Substitutions in a nanobody designed against a TIGR03085 family protein

Target, a TIGR03085 family protein from Mycobacteriales (possibly a single domain): MPWVRSFASLSEFFVHHEDVRRANRLGPRDDLTPALENALWRNVQRGSRFLSRRIDEVGLDIVWRGTQQRITVRTGDPVAELNGSPGELLLYLFGRQAAAQVAVSGPQAAVDAVRNARFGM

Starting nanobody, numbered sequentially along the chain: EVQLVESGGGLVQPGGSLRLSCTASGMIGDLYLMGWYRQAPGNQRELAATILGTDMIYYADSVKGRFTISRDKNTVYLQMNSLKPEDTAVYYCHLLDISVEEDDLEYWGQGTQVTVSS

The two are predicted to dock like this:
Amino acid sequence: MPWVRSFASLSEFFVHHEDVRRANRLGPRDDLTPALENALWRNVQRGSRFLSRRIDEVGLDIVWRGTQQRITVRTGDPVAELNGSPGELLLYLFGRQAAAQVAVSGPQAAVDAVRNARFGM
Amino acid sequence: EVQLVESGGGLVQPGGSLRLSCTASGMIGDLYLMGWYRQAPGNQRELAATILGTDMIYYADSVKGRFTISRDKNTVYLQMNSLKPEDTAVYYCHLLDISVEEDDLEYWGQGTQVTVSS
């Protein structure tokens, strides 16, 4: 393999740890510090457009559950919303849609587009 | 600017132990990954171990169970036990500052040679 296994970003490091935890039947973390949650949210902001690039014709918003923080990731009509904690949103965006605890809402056409899309690298 | 100062490399017999340390100085954010990559001759640089905070730790499969990473403030330690000739490499301290809004900031040490040889 010519590639180097590395964690050049928090996203790759965090998703790796969640893949292991979910494989061992653990649920979402409840021990994240505010600093780490904010860092994960910044990674959601930085990566969400690329990670959701396979969604066409509909809009996508991402909301940090329980806060007023919202990102318009893709413009479009109708619009689907992903709602969750930063870590769960990041996991969803990296293609772990079944394991991530994220609410998907909006008009059915938008929800179906998101549900049928392949997120991730 | 962040500077990483490594120490602890050297020559050791198979089965021996070494302890690497790396101290970060300069303007570092409050949240960062810190750890060790290694590069053997003719190979690409690979991650050996890294730590976020004091309890989120990664080990490569090739070192798991033999190496232990730990952190005290701005210093990271790598305790390397049961060393094998395959562990011979230059070990680079690595820091990824993830507290910066615009982008993560990556820093590398100069490297320290570890040689495991009869």

Every structure and binding outcome described here is computed, not measured.

Round 1. The binder receives Leu52Ser, Tyr58Phe and Asp104Ser. Leu52 in CDR2 rests on target Phe13 and Leu36, Tyr58 lies against Phe7 and His16, and Asp104 in CDR3 forms a salt bridge with Arg46. Per the predictions, the combination appears to compromise binding severely, and the starting design remains the current lead. The variant has no reliable docked position. Losing both a hydrophobic contact and a charge pair could explain this, although the three effects cannot be separated.

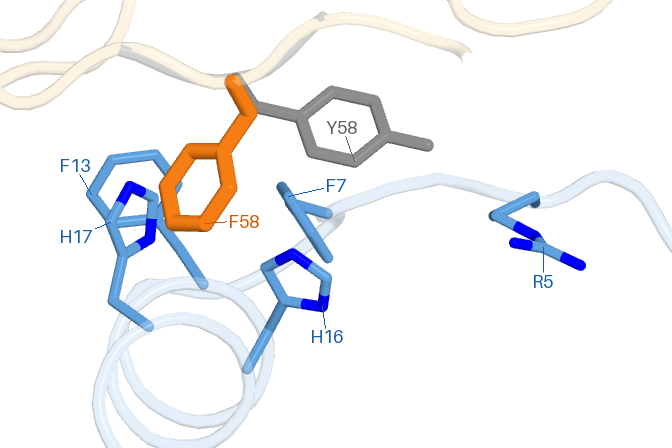
Tyr58Phe, overlaid on the earlier design's pose near target Phe7, Phe13 and His16, with the old side chain gray, the new one orange and target residues blue. The close-ups each come from a single predicted structure, whose polar contacts are dashed; a bond that most other predictions lack is treated as absent in the text.

Round 2. Glu101Asp shortens a CDR3 residue that lies against target Arg42 and hydrogen-bonds through its backbone to Arg46. The model expects binding to fall, and the substitution is dropped. Asp101 gains a salt bridge with Arg42 but loses the bond to Arg46, which suggests an unfavorable trade in this arrangement of the loop.

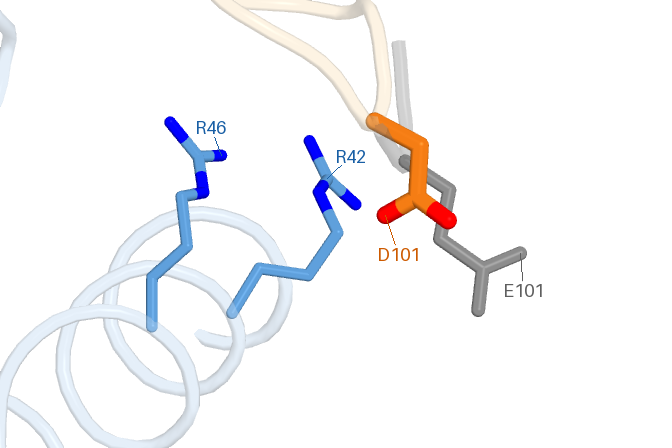
Glu101Asp beside target Arg42 and Arg46.

Round 3. Asp55Lys reverses the charge of a CDR2 residue with no steady target contact. Predicted affinity rises relative to the current lead, and the variant replaces it. Lys55 also makes no steady contact, while binder Asp104 gains a hydrogen bond to the backbone of target Leu10. Target Asp31 lies near position 55, so exchanging repulsion for attraction is a plausible reason.

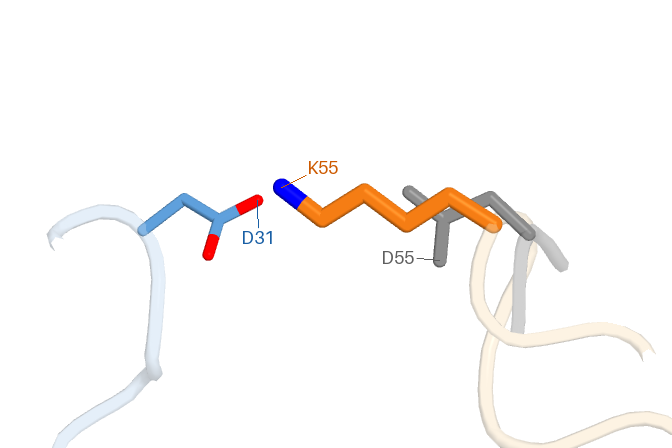
Asp55Lys with target Asp31.

Round 4. Tyr32Phe, Tyr58Ile and Asp104Glu are introduced together. Tyr32 in CDR1 has no stable target contact, Tyr58 touches target Arg5, Phe7 and His16, and Asp104 bonds to Arg46 and the Leu10 backbone. In the calculations, the set appears to boost binding, and all three are carried forward. Phe32 stays out of contact. Ile58 gives up Arg5 but adds Phe13 and His17, Glu104 keeps both bonds and adds a hydrogen bond to Asn43, and binder Met56 gains contact with Phe14. A branched hydrocarbon may fit the aromatic patch better, and a longer acid may reach more partners, but neither can be credited alone.

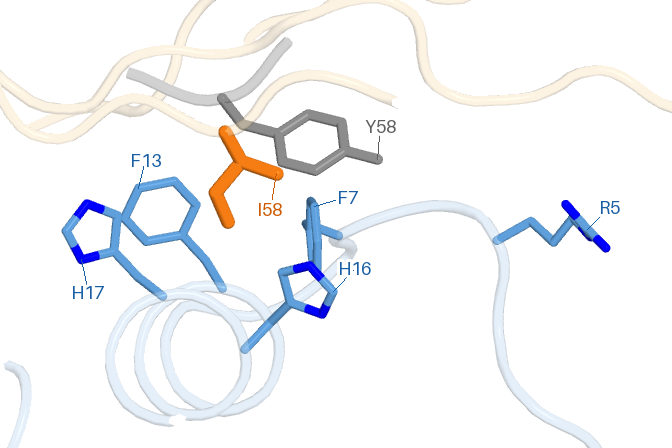
Tyr58Ile among target Arg5, Phe7, Phe13, His16 and His17.

Round 5. Thr50Asn and Ile58Gln alter two CDR2 residues that both touch target Phe7 and Phe13, with Ile58 also meeting His16 and His17. For this pair, the model expects binding to fall sharply, and neither is kept. No convincing complex emerges. Two polar amides are probably poor replacements for branched side chains against these rings.

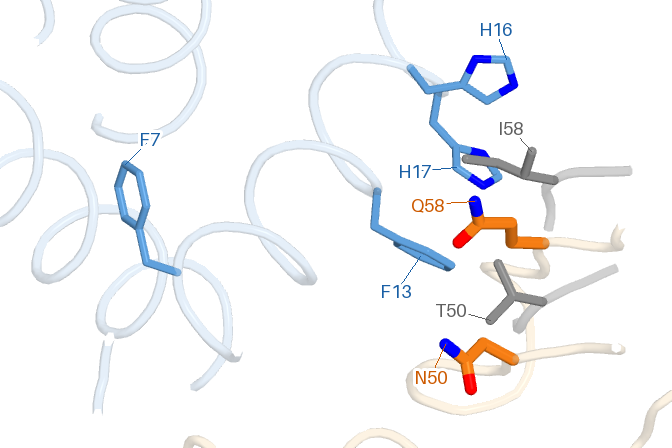
Thr50Asn and Ile58Gln with target Phe7, Phe13, His16 and His17.

Round 6. Leu31Tyr changes a CDR1 residue resting on target Ala35 and Leu36, and Glu106Gln neutralizes a CDR3 residue next to Ala8. Computed affinity falls far below that of the current lead, which stands. Tyr31 keeps Leu36 but loses Ala35, and Gln106 still touches Ala8. The bulkier ring or the lost charge may matter, but so small a change in contacts does not explain the size of the drop.

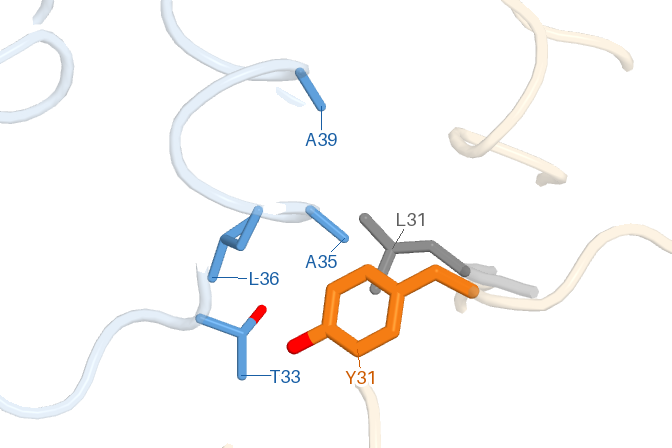
Leu31Tyr near target Ala35, Leu36 and Ala39.

Round 7. Met34Arg replaces a CDR1 residue that has no lasting contact with the target. Per the model, it appears to compromise binding heavily and is discarded. The variant cannot be placed on the target with confidence. This position usually points into the nanobody core, where a buried charge could disturb the fold that supports the loops.

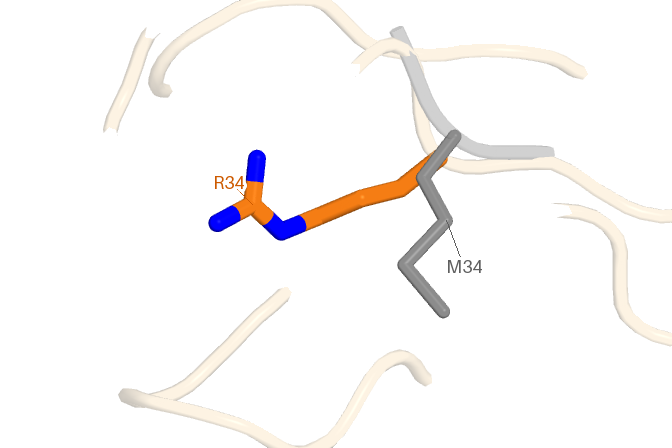
Met34Arg, with no target residue close enough to draw.

Round 8. Ile58Thr is paired with Leu96Tyr. Ile58 touches target Phe7, Phe13, His16 and His17, while Leu96 in CDR3 sits against Ala8 and Ser9. The model expects a steep fall in binding, so the current lead is unchanged. The binding mode becomes uncertain. Threonine offers the rings less nonpolar surface, and tyrosine may crowd the target loop, so either could be responsible.

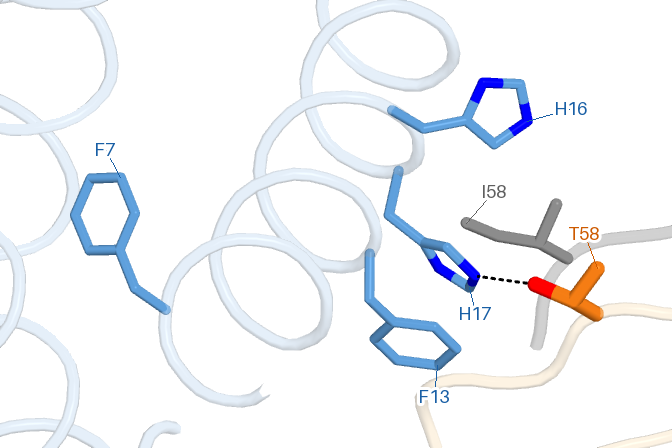
Ile58Thr with target Phe7, Phe13, His16 and His17.

Round 9. The substitutions are Leu52Lys, Glu101Tyr and Glu106Phe. Leu52 contacts target Phe13 and Leu36, Glu101 contacts Arg42 and Arg46, and Glu106 contacts Ala8. Relative to the current lead, predicted affinity falls greatly, and the variant is set aside. It has no well-defined pose. A charge on the hydrophobic patch is a likely liability, as is removing an acid near two arginines, but their shares are unknown.

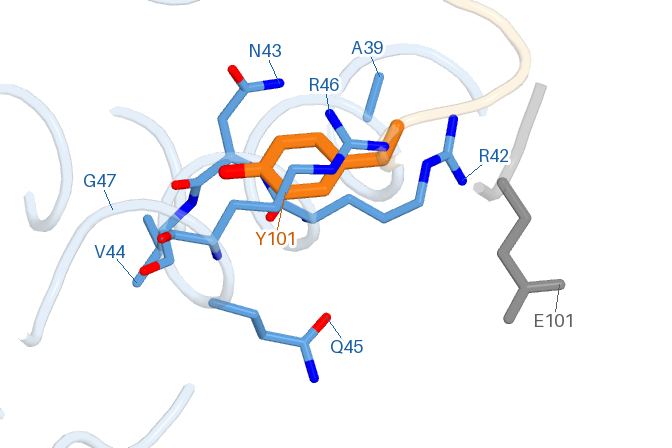
Glu101Tyr, overlaid on the earlier design's pose near target Arg42, Asn43 and Arg46.

Round 10. Gly53Asp in CDR2 and Asp97Arg in CDR3 change two residues without persistent target contacts. Per the predictions, the pair appears to boost binding, and the variant becomes the current lead. Neither new residue makes a steady contact. Binder Val100 now lies against target Asn38 and Ala39 and bonds through its backbone to Arg42. Meanwhile, binder Ile98 loses its backbone bond to Arg42, Glu101 largely withdraws from Arg42, and Leu31 leaves Ala35. The benefit may come indirectly from a repositioned CDR3, and it cannot be assigned to either substitution.

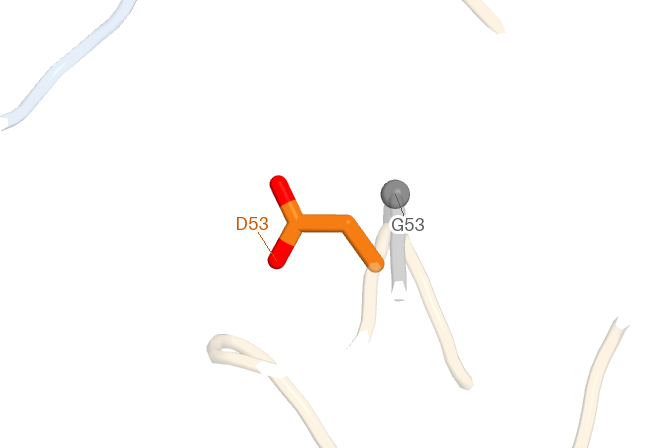
Gly53Asp, with no target residue within drawing range.

Round 11. Leu33Glu, Ile57Phe and Glu104Arg are combined. Leu33 in CDR1 rests on target Phe13, Ile57 in CDR2 grazes His17, and Glu104 bonds to Asn43, Arg46 and the Leu10 backbone. The model expects binding to fall drastically, and none is retained. No dependable pose is found. Arg104 would face a like charge in Arg46, and Glu33 would put an acid against a nonpolar ring, either of which could be costly.

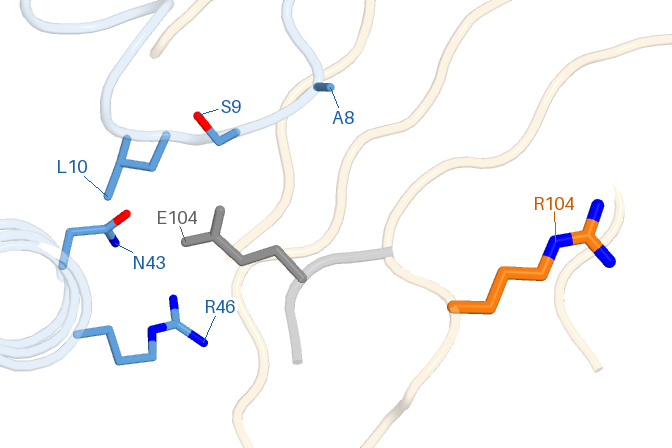
Glu104Arg, overlaid on the earlier design's pose near target Leu10, Asn43 and Arg46.

Round 12. Glu101Asp is tried again, now in a design where Glu101 only brushes target Arg42. Predicted affinity stays about level with the current lead, which is kept. Asp101 makes similarly marginal contact. The contrast with round 2 suggests that side-chain length matters little once this residue has moved to the edge of the interface.

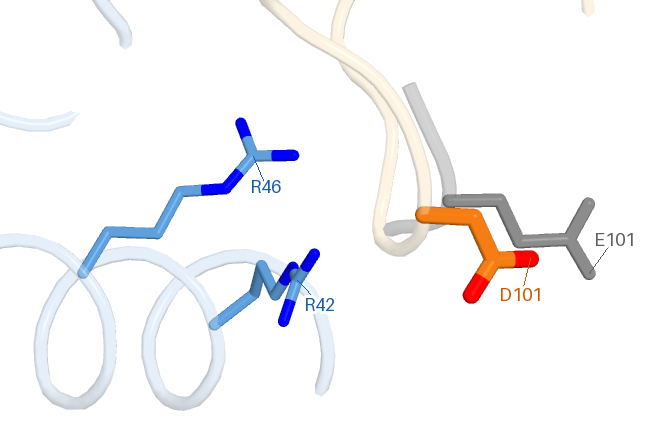
Glu101Asp with target Arg42 and Arg46.

Round 13. Gly29Ser adds a small side chain at a CDR1 position with no steady target contact. In the calculations, it appears to be neutral for binding and is not adopted. Ser29 makes no steady contact either, so the loop probably accommodates it without affecting the interface.

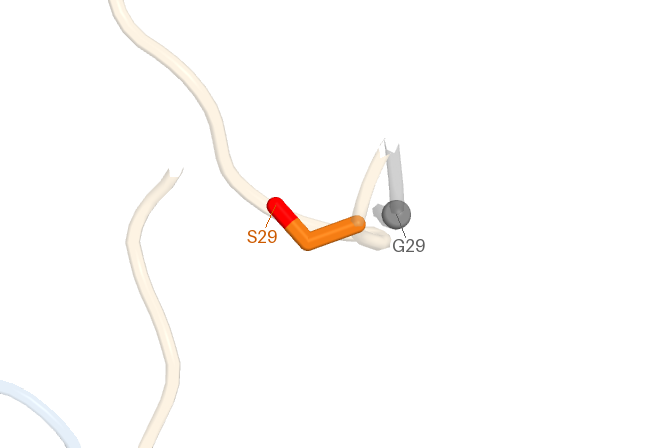
Gly29Ser, with no target residue near enough to show.

Round 14. Thr54Glu accompanies Glu101Asp. Thr54 in CDR2 has no stable target contact, and Glu101 only skims target Arg42. The model expects binding to hold, and the current lead stays. Glu54 finds no partner, and Asp101 remains at the margin. Read alongside round 12, this suggests that an acid at position 54 makes little difference.

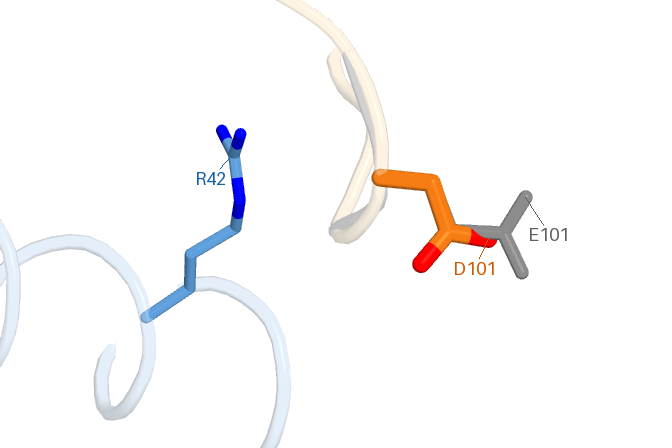
Glu101Asp next to target Arg42.

Round 15. Leu31Phe, Leu33Tyr and Ile98Leu replace binder residues that touch target Leu36, Phe13 and Leu10, respectively. Computed affinity falls far short of the current lead, and the set is rejected. The model settles on no clear complex. All three replacements remain largely hydrophobic, so size or shape is the likelier problem, although the responsible position is unresolved.

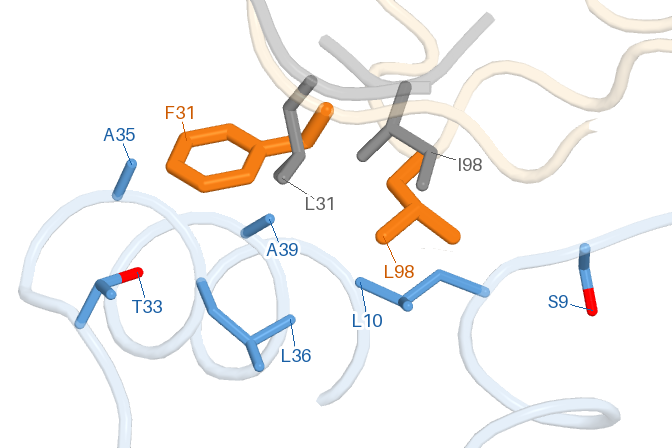
Ile98Leu and Leu31Phe, overlaid on the earlier design's pose near target Leu10, Ala35 and Leu36.

Round 16. Thr50Lys lengthens a CDR2 residue that lies against target Phe7 and Phe13. Per the model, it appears to compromise binding and is not carried forward. Lys50 keeps Phe13 and hydrogen-bonds to the Phe7 backbone, but binder Tyr37 loses its own bond to that backbone. Binder Glu106 and Trp108 also lose contact with Ala8 and Ser6. The long, charged side chain probably displaces this target loop, costing more than it adds.

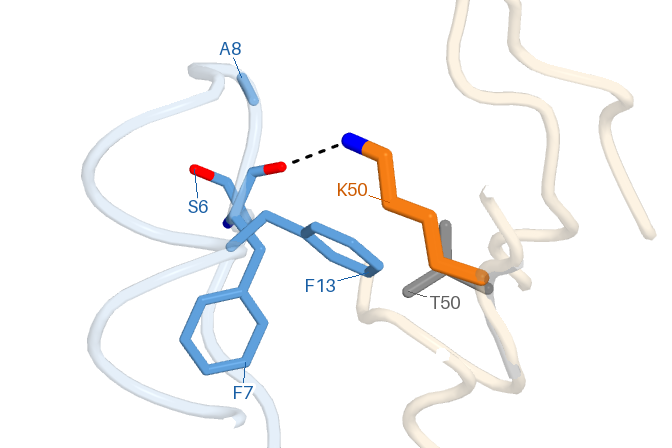
Thr50Lys with target Ser6, Phe7, Ala8 and Phe13.

The best design comes from round 10 and carries Tyr32Phe, Gly53Asp, Asp55Lys, Tyr58Ile, Asp97Arg and Asp104Glu. It has a confidently modelled interface and is predicted to bind far better than the starting nanobody.

Final sequence: EVQLVESGGGLVQPGGSLRLSCTASGMIGDLFLMGWYRQAPGNQRELAATILDTKMIIYADSVKGRFTISRDKNTVYLQMNSLKPEDTAVYYCHLLRISVEEDELEYWGQGTQVTVSS

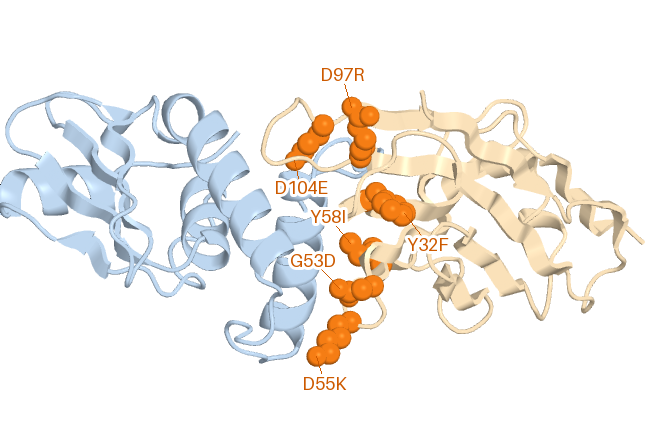
The final complex, with the target pale blue, the binder pale orange and side chains that differ from the start as orange spheres.

The predictions favor a closely fitted, mostly aliphatic surface around target Phe13, supplied by binder Leu33, Thr50, Leu52, Met56 and Ile58. Binder Leu31, Ile98 and Val100 extend it to target Leu36, Leu10 and Ala39, respectively. The target loop from Ser6 to Ser9 is held by binder Tyr37, Leu96, Glu106 and Trp108. Around this surface, the model favors complementary charges: an acid at binder position 104, where glutamate reaches Arg46, Asn43 and the Leu10 backbone, and lysine at position 55, which forms a salt bridge with target Asp31 in the final model. Positions 29 and 54 tolerate the substitutions tried, as does 101 once it is peripheral.

The predictions most directly disfavor arginine at binder position 34 and lysine at 50. Evidence from combined substitutions also argues, less certainly, against polar or charged residues at 33, 52 and 58, aromatic rings at 31, 33 and 96, and removal of the acid at 104.